The target is a DUF3617 family protein from Steroidobacteraceae: MQSMWRICLLLALGTSMTDAPLRYDLTAETSMPHLEENLRYTIERSQRCLGRDDLASAFPVLHHPSLAGCQLREQSHDENTFSYQLVCHRASGTTGQATWHVEEHLIRGTLDVKLGGKNMTFSQRVTGRAMGQCSSMGEGPV

The starting design is a 63-residue minibinder: VSDKEIFIELYFYHQEQFLKQIREARRKGRFFFTKNGSQNLTEKEAIRLFLKHLKKFLKDFDD

Predicted structure:
């Protein structure tokens, strides 16, 4: 019966984004600041199931097939902030950095990409609000 | 894929998301508004402007 107490204590010590994936409502703002202001910003909305290990792939632009040669590599991790470097195969002049700030039911990410020694940038800012667990339990038919 | 190809793909990614917003507004019978509140930017006008800027950016890559 001692294992019940230890299980409860372990659950009380859980503080991070999630031990299991959550379904997030994602709002992503894409920005190209060198465009004229009328064309500079776009917004897209999606839903994704994300756990901690999915943050590096959670920026929607990284799932475009033409960017399959790029990935975020984690560089550092503070208490609730994760930092990444963008690495692109065969495109060494294309660099970038990303961060995720993680709270209990809210994630905020920023990806900034700089192209080949040029002062041209592409940015994506993502806000995700947790909606519940992924399909394993909560998606009853309606 | 090269640096220039990645730039082109990100540029078209942004352009397509922007045009999608215009088409969605038209489907709902509404005007499209930019983030700063401009009105009546049509799909044709947006394509022309995106092309104009793309030509300038590609010159920077070729230089």
């Amino acid at each position: 019966m001692q294992s019940m107490w230890r299980i409860c204590l372990l659950l009380a010590l859980g503080t991070s984004m999630t031990d299991a994936p959550l379904r997030y409502d994602l709002t992503a703002e894409t920005s190209m600041p060198h465009l004229e202001e009328n064309l500079r910003y776009t917004i897209e909305r999606s839903q994704r199931c994300l756990g901690r290990d999915d943050l590096a792939s959670a920026f929607p632009v990284l799932h475009h097939p033409s960017l399959a040669g790029c990935q975020l590599r984690e560089q550092s991790h503070d208490e609730n902030t994760f930092s990444y470097q963008l690495v692109c195969h065969r495109a060494s002049g294309t660099t970038g950095q990303a961060t995720w700030h993680v709270e209990e039911h809210l994630i905020r990410g920023t990806l900034d990409v700089k192209l080949g020694g040029k002062n041209m940038t592409f940015s994506q800012r993502v806000t995700g609000r947790a909606m519940g667990q992924c399909s394993s339990m909560g998606e009853g038919p309606v | 894929v090269s640096d220039k190809e990645i730039f082109i793909e990100l540029y078209f990614y942004h352009q397509e998301q922007f045009l999608k917003q215009i088409r969605e507004a038209r489907r709902k019978g509404r005007f499209f508004f930019t983030k700063n509140g401009s009105q009546n930017l049509t799909e044709k006008e947006a394509i022309r402007l995106f092309l104009k800027h793309l030509k300038k950016f590609l010159k920077d890559f070729d230089d």

The binder meets the target with two helices and the loop between them. Helix 1 lies across a hydrophobic surface that includes target M32, L67, L115, M120 and F122, and reaches the strand at target Y41 to E44. The binder's loop sits by target E29, E37 and N38, while helix 2 covers the target loops around L35 and K118.

All structures here are computed rather than measured, as is every verdict on whether a mutation helps, harms or preserves binding. Each variant is built on and compared with the baseline, the best design so far.

## Variant 1: positions 11, 49 and 53

In this binder, Y11K/L49H/H53Y is predicted to reduce binding. Binder Y11 rests against target M32 and L35, whereas lysine leaves both and hydrogen-bonds to target H34. Histidine at 49 keeps the contact with target L39, and tyrosine at 53 reaches that residue too. Uncovering two hydrophobic side chains is a plausible cost, though Y11K is not tested alone. The starting design remains the baseline.

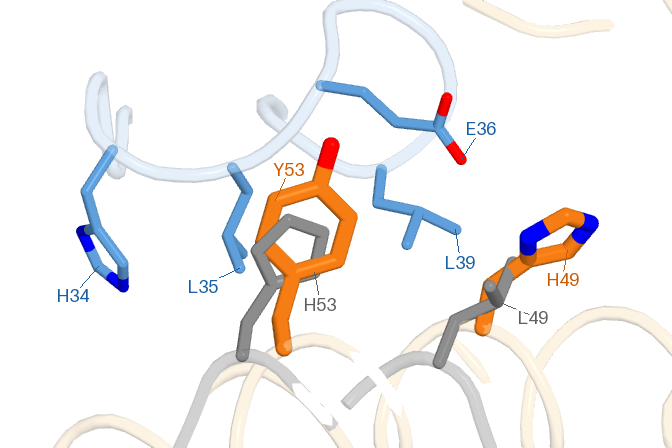
H53Y and L49H beside target H34, L35, E36 and L39, with old side chains gray, new ones orange and target residues blue. Here and below, any dashes link polar atoms that lie close in one sampled model; the text follows the consensus of the predictions, so the two can differ.

## Variant 2: positions 17 and 60

In the modelled complex, Q17L/D60I binds about as favorably as the baseline. Leucine at 17 stays on target T42 and extends to E44. Isoleucine at 60 replaces a backbone hydrogen bond to target K118 with packing against K118 and M120. Both positions seem to accept a hydrophobic residue without benefit, and neither mutation is kept.

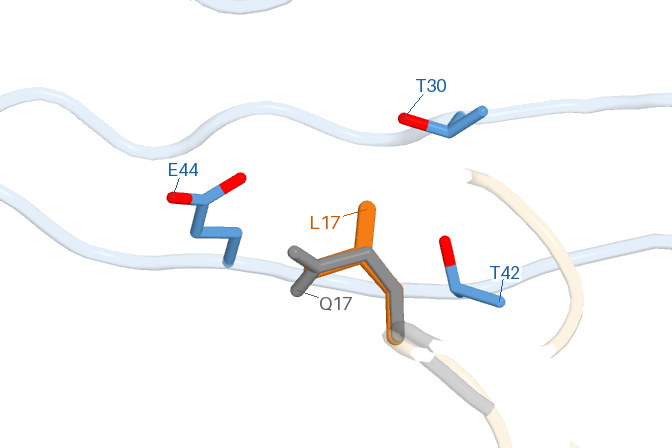
Q17L beside target T30, T42 and E44.

## Variant 3: positions 10 and 53

The binder bearing L10F/H53D is expected to engage the target less tightly than the baseline. Phenylalanine keeps target F122 but exchanges L67 for M32, V61 and L115. Aspartate hydrogen-bonds to the backbone of target E36, giving up histidine's packing on target L35 and E36. The ring may be too bulky, the aspartate too short, or both. The pair is dropped.

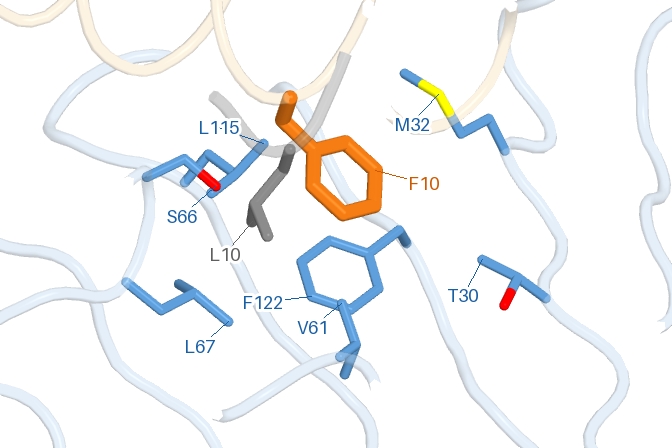
L10F among target M32, V61, L67, L115 and F122.

## Variant 4: positions 10 and 36

With L10I/N36K, the binder is a predicted hit comparable to the baseline. Isoleucine holds target L67 and F122 as leucine does, and adds H64. Lysine at 36 stays against target E37 but loses the hydrogen bond to N38. Binder Y13 also loses its contacts with target F122 and Q124, so small gains and losses may cancel. The baseline stands.

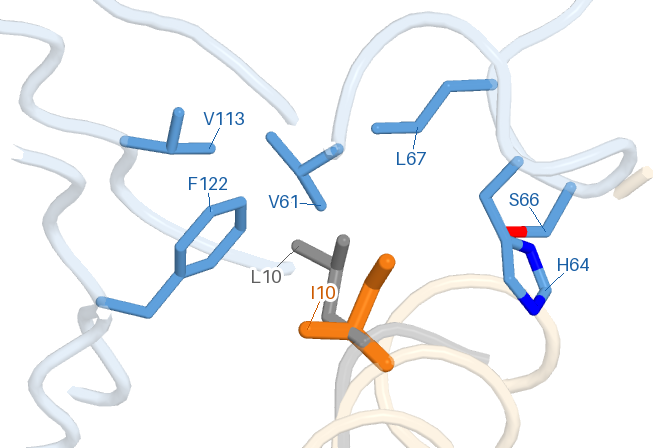
L10I among target V61, H64, L67 and F122.

## Variant 5: positions 21 and 53

Q21E/H53D is likely a large setback for computed binding. Glutamate at 21 preserves the contact with target T42 and the hydrogen bond to the I43 backbone. Aspartate at 53 again gives up packing on target L35 and E36. Its presence in two weaker variants casts suspicion on H53D, but the contacts do not explain why this loss is so much larger. Neither mutation is kept.

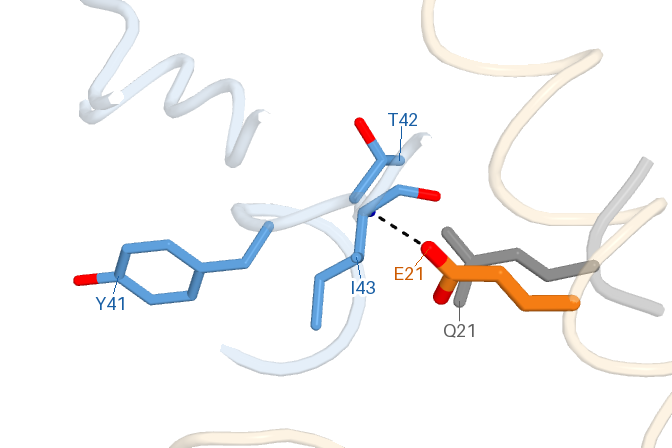
Q21E beside target Y41, T42 and I43.

## Variant 6: positions 34, 35 and 53

In this binder, T34P/K35P/H53E leaves predicted binding about the same. The prolines keep the loop against target N38 and Y41, although the salt bridge from binder K35 to target E29 disappears. Glutamate at 53 bonds to the target E36 backbone while still packing on L35 and E36. This suggests that any trouble with aspartate lies in its reach more than its charge. The baseline is unchanged.

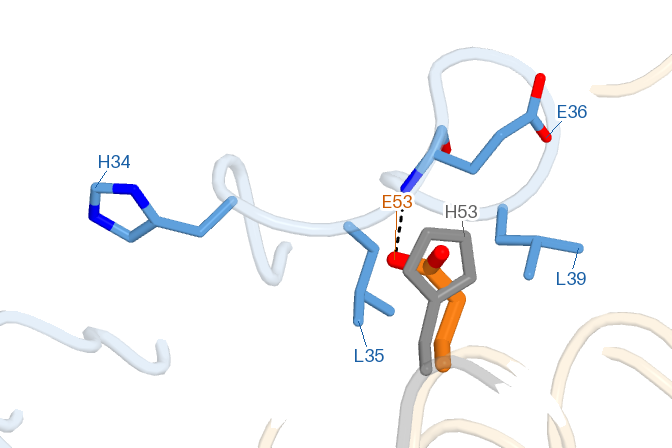
H53E beside target H34, L35, E36 and L39.

## Variant 7: positions 35, 36 and 56

Modelled with the target, K35P/N36A/K56R binds about as well as the baseline. The binder's loop loses its salt bridge to target E29 and its hydrogen bond to N38, but still rests on target Y41 and E37. Arginine at 56 reaches the backbone of target H34, where lysine has no lasting contact. Either the loop's polar links matter little or the new bond offsets them. None is carried forward.

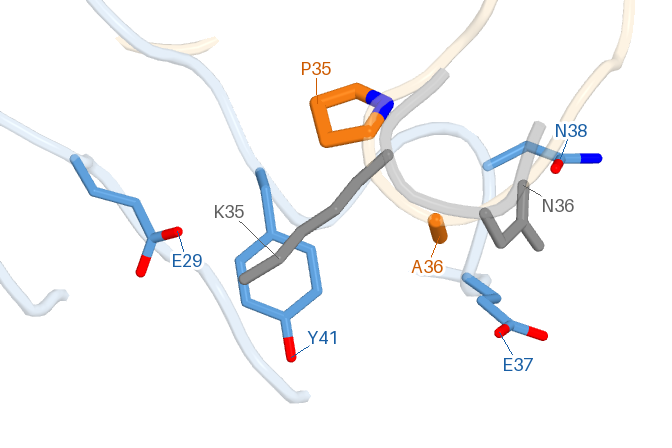
K35P and N36A beside target E29, E37, N38 and Y41.

## Variant 8: positions 7 and 9

The binder bearing F7M/E9K is predicted to hold the target about as tightly as the baseline. Methionine keeps target L115 but loses M120, and lysine lies against target S66 just as glutamate does. The tolerated reversal suggests that charge matters little at position 9. The baseline stays.

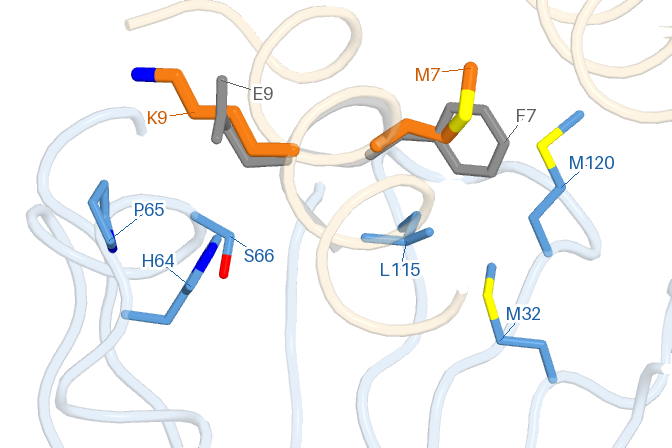
F7M and E9K near target H64, S66, L115 and M120.

## Variant 9: positions 34 and 63

With T34P/D63A, the binder is a stronger predicted hit than the baseline. Proline keeps threonine's contact with target N38, and binder S38 gains a backbone hydrogen bond to that residue. Alanine at 63 only grazes target K118, where aspartate has no steady contact. Proline may settle the loop, but the same bond appears in variant 6 without a net gain, so the credit cannot be assigned. Both mutations enter the baseline.

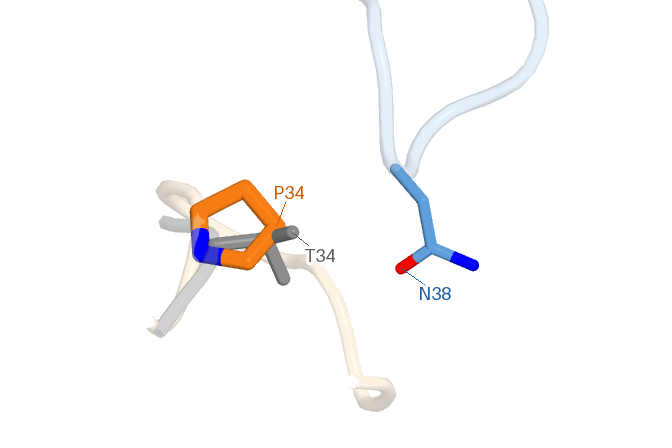
T34P beside target N38.

## Variant 10: positions 11, 35 and 50

Y11V/K35L/F50M is likely a major setback, with far weaker predicted binding. Valine at 11 touches target M32 but no longer reaches target L35. Leucine at binder position 35 packs on target E29, Y41 and I43 without the salt bridge, and methionine at 50 stays on target L39. Since earlier variants tolerate losing that bridge, the smaller residue at 11 is the leading suspect. All three are discarded.

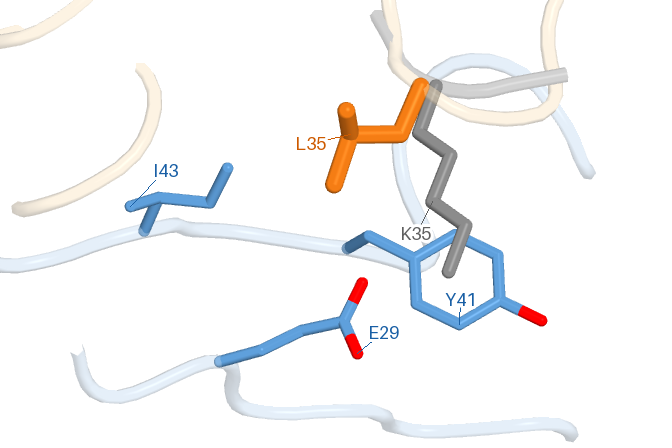
K35L beside target E29, Y41 and I43.

## Variant 11: positions 18 and 39

In this binder, F18L/Q39S does not appreciably alter computed binding. Leucine at 18 retains target L39 and T42 while losing N38, so a smaller hydrophobic side chain appears sufficient. Binder position 39 only brushes target N38 as either glutamine or serine. Neither mutation is adopted.

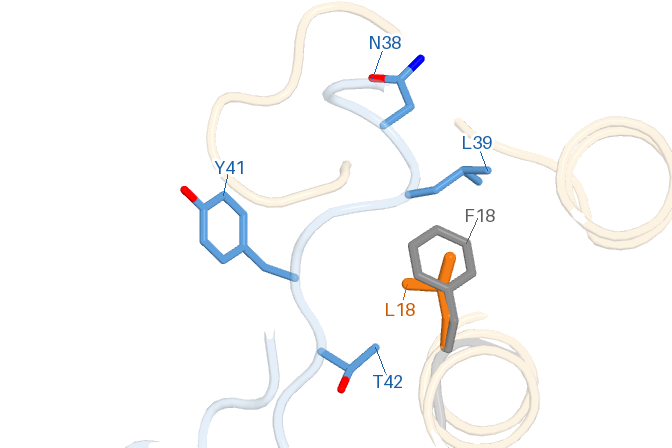
F18L beside target N38, L39, Y41 and T42.

## Variant 12: positions 15, 53 and 61

In the modelled complex, Q15A/H53E/F61R binds about as favorably as the baseline. Position 15 makes no lasting contact in either form, and glutamate at 53 keeps target L35 but loses E36. Arginine at 61 gives up all of phenylalanine's contacts with target G116, K118 and M120, which suggests that this end of helix 2 contributes little. The baseline is retained.

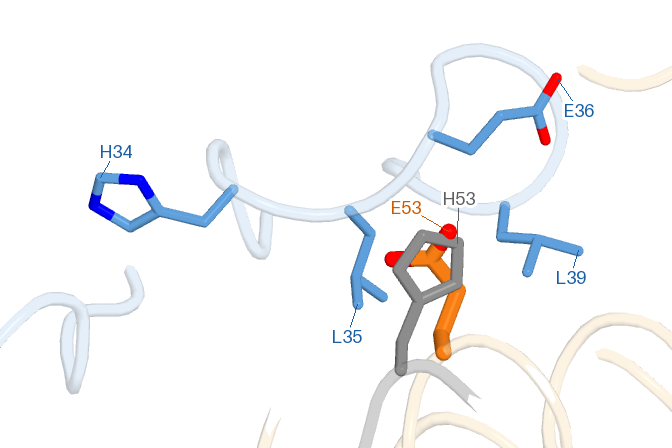
H53E near target H34, L35, E36 and L39.

## Variant 13: positions 6, 7 and 9

The binder bearing I6H/F7I/E9S is expected to engage the target less tightly than the baseline. Histidine at 6 leaves target L67 for C88 and hydrogen-bonds to target T94, while binder D3 loses both of its bonds to T94. Isoleucine at 7 keeps target L115 and M120, and serine at 9 keeps target S66 but loses H64. Histidine may be displacing binder D3, though the other mutations could share the blame. The set is dropped.

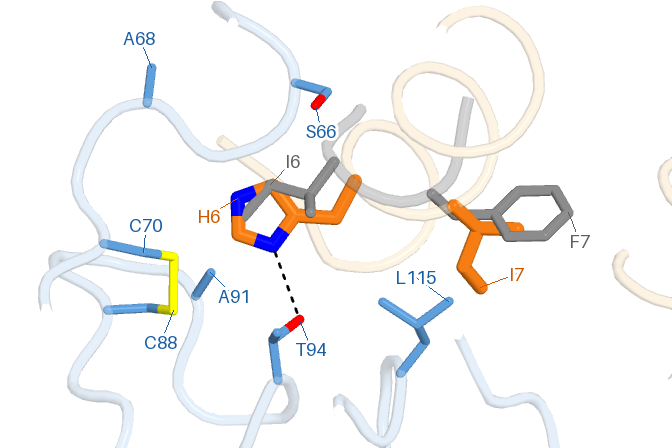
I6H and F7I near target S66, C88, A91, T94 and L115.

## Variant 14: positions 9 and 53

With E9H/H53K, the predicted hit is on a par with the baseline. Histidine at 9 keeps target S66 and loses H64. Lysine at 53 stays on target L35 but loses contact with target E36, despite their opposite charges. Position 53 thus seems to accept either charge on a side chain long enough to pack. Nothing is carried forward.

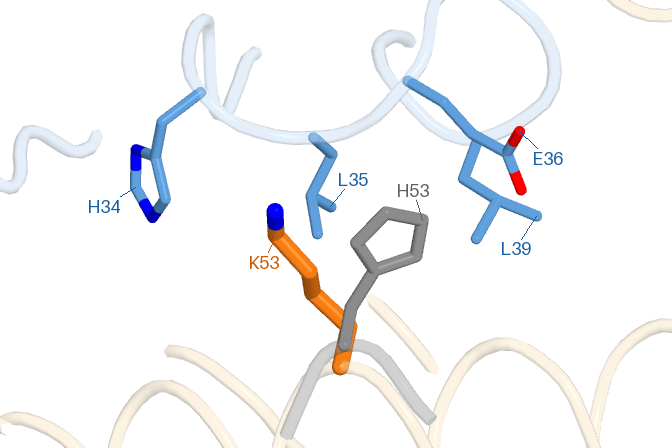
H53K beside target H34, L35, E36 and L39.

## Variant 15: positions 11 and 50

Y11L/F50W is likely a severe setback for modelled binding. Like valine, leucine at 11 contacts target M32 but misses L35. Tryptophan at 50 shifts from target L39 to L35, and binder H53 loses its hydrogen bond to target E36. The larger ring may contribute, but three different replacements of binder Y11 now coincide with losses, suggesting that tyrosine's span matters. The baseline stands.

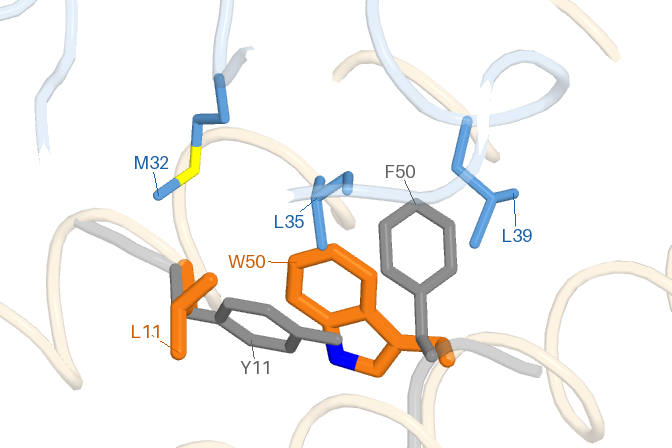
Y11L and F50W beside target M32, L35 and L39.

## Variant 16: positions 1, 10 and 21

In this binder, V1M/L10I/Q21M boosts predicted binding. Methionine at 1 settles on target S66, which valine only skims. Isoleucine at 10 adds target H64 to L67, L115 and F122, and methionine at 21 stays on target T42. Binder F57 and F61 gain target N119 and G117 respectively, while binder I6 and Y13 lose some packing. A better overall fit may explain the gain, but no mutation is isolated. All three join the baseline.

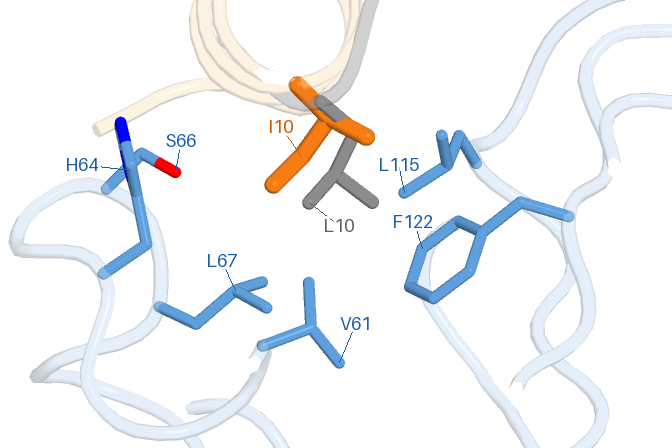
L10I among target H64, S66, L67, L115 and F122.

## Variant 17: positions 10 and 35

Modelled with the target, I10L/K35P binds about as well as the baseline. Restoring leucine trades target H64 and L115 for S66, and binder Y13 regains target F122 and Q124. Proline at 35 lies on target Y41 and I43 without the E29 salt bridge. This hints that isoleucine alone does not account for the preceding gain. Neither mutation is kept.

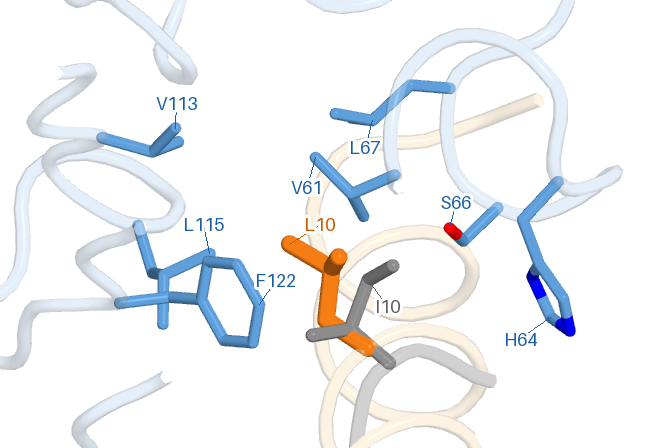
I10L among target H64, S66, L67, L115 and F122.

## Variant 18: positions 10, 13 and 35

The binder bearing I10Y/Y13R/K35Y is predicted to engage the target far less tightly than the baseline. It cannot be placed reliably, so its new contacts are unknown. In the baseline, binder I10 sits among mostly hydrophobic residues, and binder Y13 packs on target V61 and H64 while hydrogen-bonding to E44. A bulky ring and a new charge may disrupt this central patch. The variant is discarded.

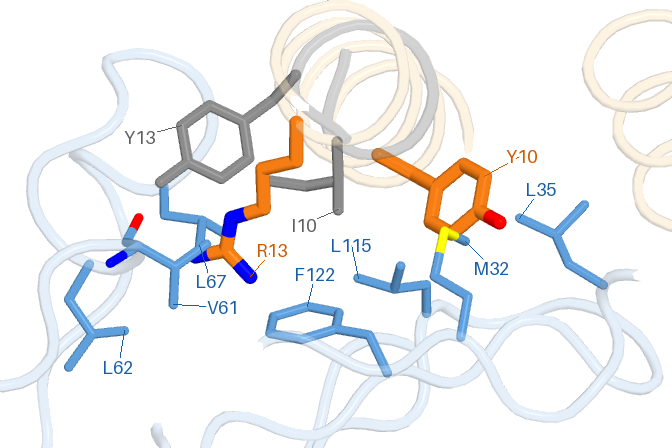
I10Y and Y13R laid onto the baseline's pose, near target M32, V61, L67, L115 and F122.

## Variant 19: positions 56 and 57

With K56R/F57L, the binder is a predicted hit comparable to the baseline. Arginine again bonds to the backbone of target H34. Leucine at 57 keeps only target M120, losing H34, L35 and N119, while binder F50 picks up target L35. These gains may compensate for the missing ring. The baseline is unchanged.

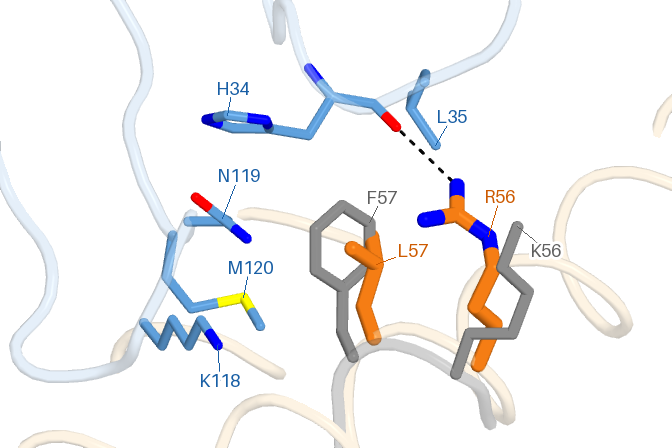
F57L and K56R beside target H34, L35, K118, N119 and M120.

## The resulting design

The best design overall is variant 16, which carries V1M/L10I/Q21M/T34P/D63A and is predicted to bind better than the start, with a confidently modelled interface: MSDKEIFIEIYFYHQEQFLKMIREARRKGRFFFPKNGSQNLTEKEAIRLFLKHLKKFLKDFDA

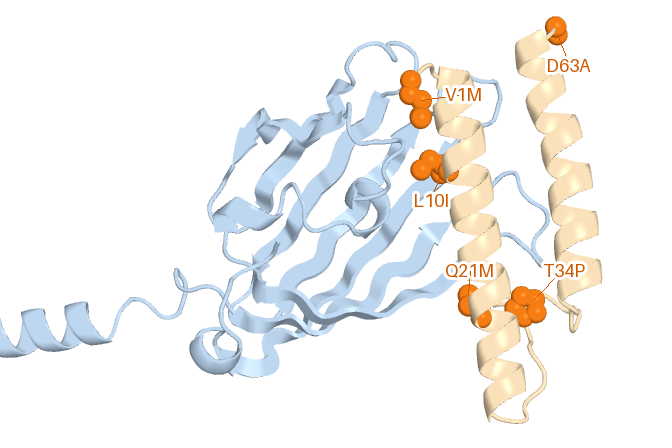
The final complex, with the target pale blue, the binder pale orange and side chains that differ from the start as orange spheres.

## What this target wants

The predictions favor an interface carried by helix 1, though every variant combines mutations, so the roles of single positions are inferred. They favor leucine or isoleucine at binder position 10, against target L67 and F122, and tyrosine at 11, spanning target M32 and L35. Binder Y13 is best retained for its ring and its bond to target E44. Binder D3 and H14 hydrogen-bond to the target backbone and look like anchors, but neither is varied.

Hydrophobic residues at binder positions 7, 18 and 57 can be aromatic or not. Position 53 accepts histidine, glutamate or lysine, all of which reach target L35. Positions 9, 17, 36, 60 and 61 appear permissive, and the salt bridge to target E29 seems dispensable. The predicted gains come from proline at 34 with alanine at 63, and from methionines at 1 and 21 with isoleucine at 10, so these are best kept as sets.

The predictions argue most consistently against replacing binder Y11, putting an aromatic ring at 10 or using aspartate at 53. More tentatively, they disfavor a side chain at 6 that competes with binder D3 for target T94.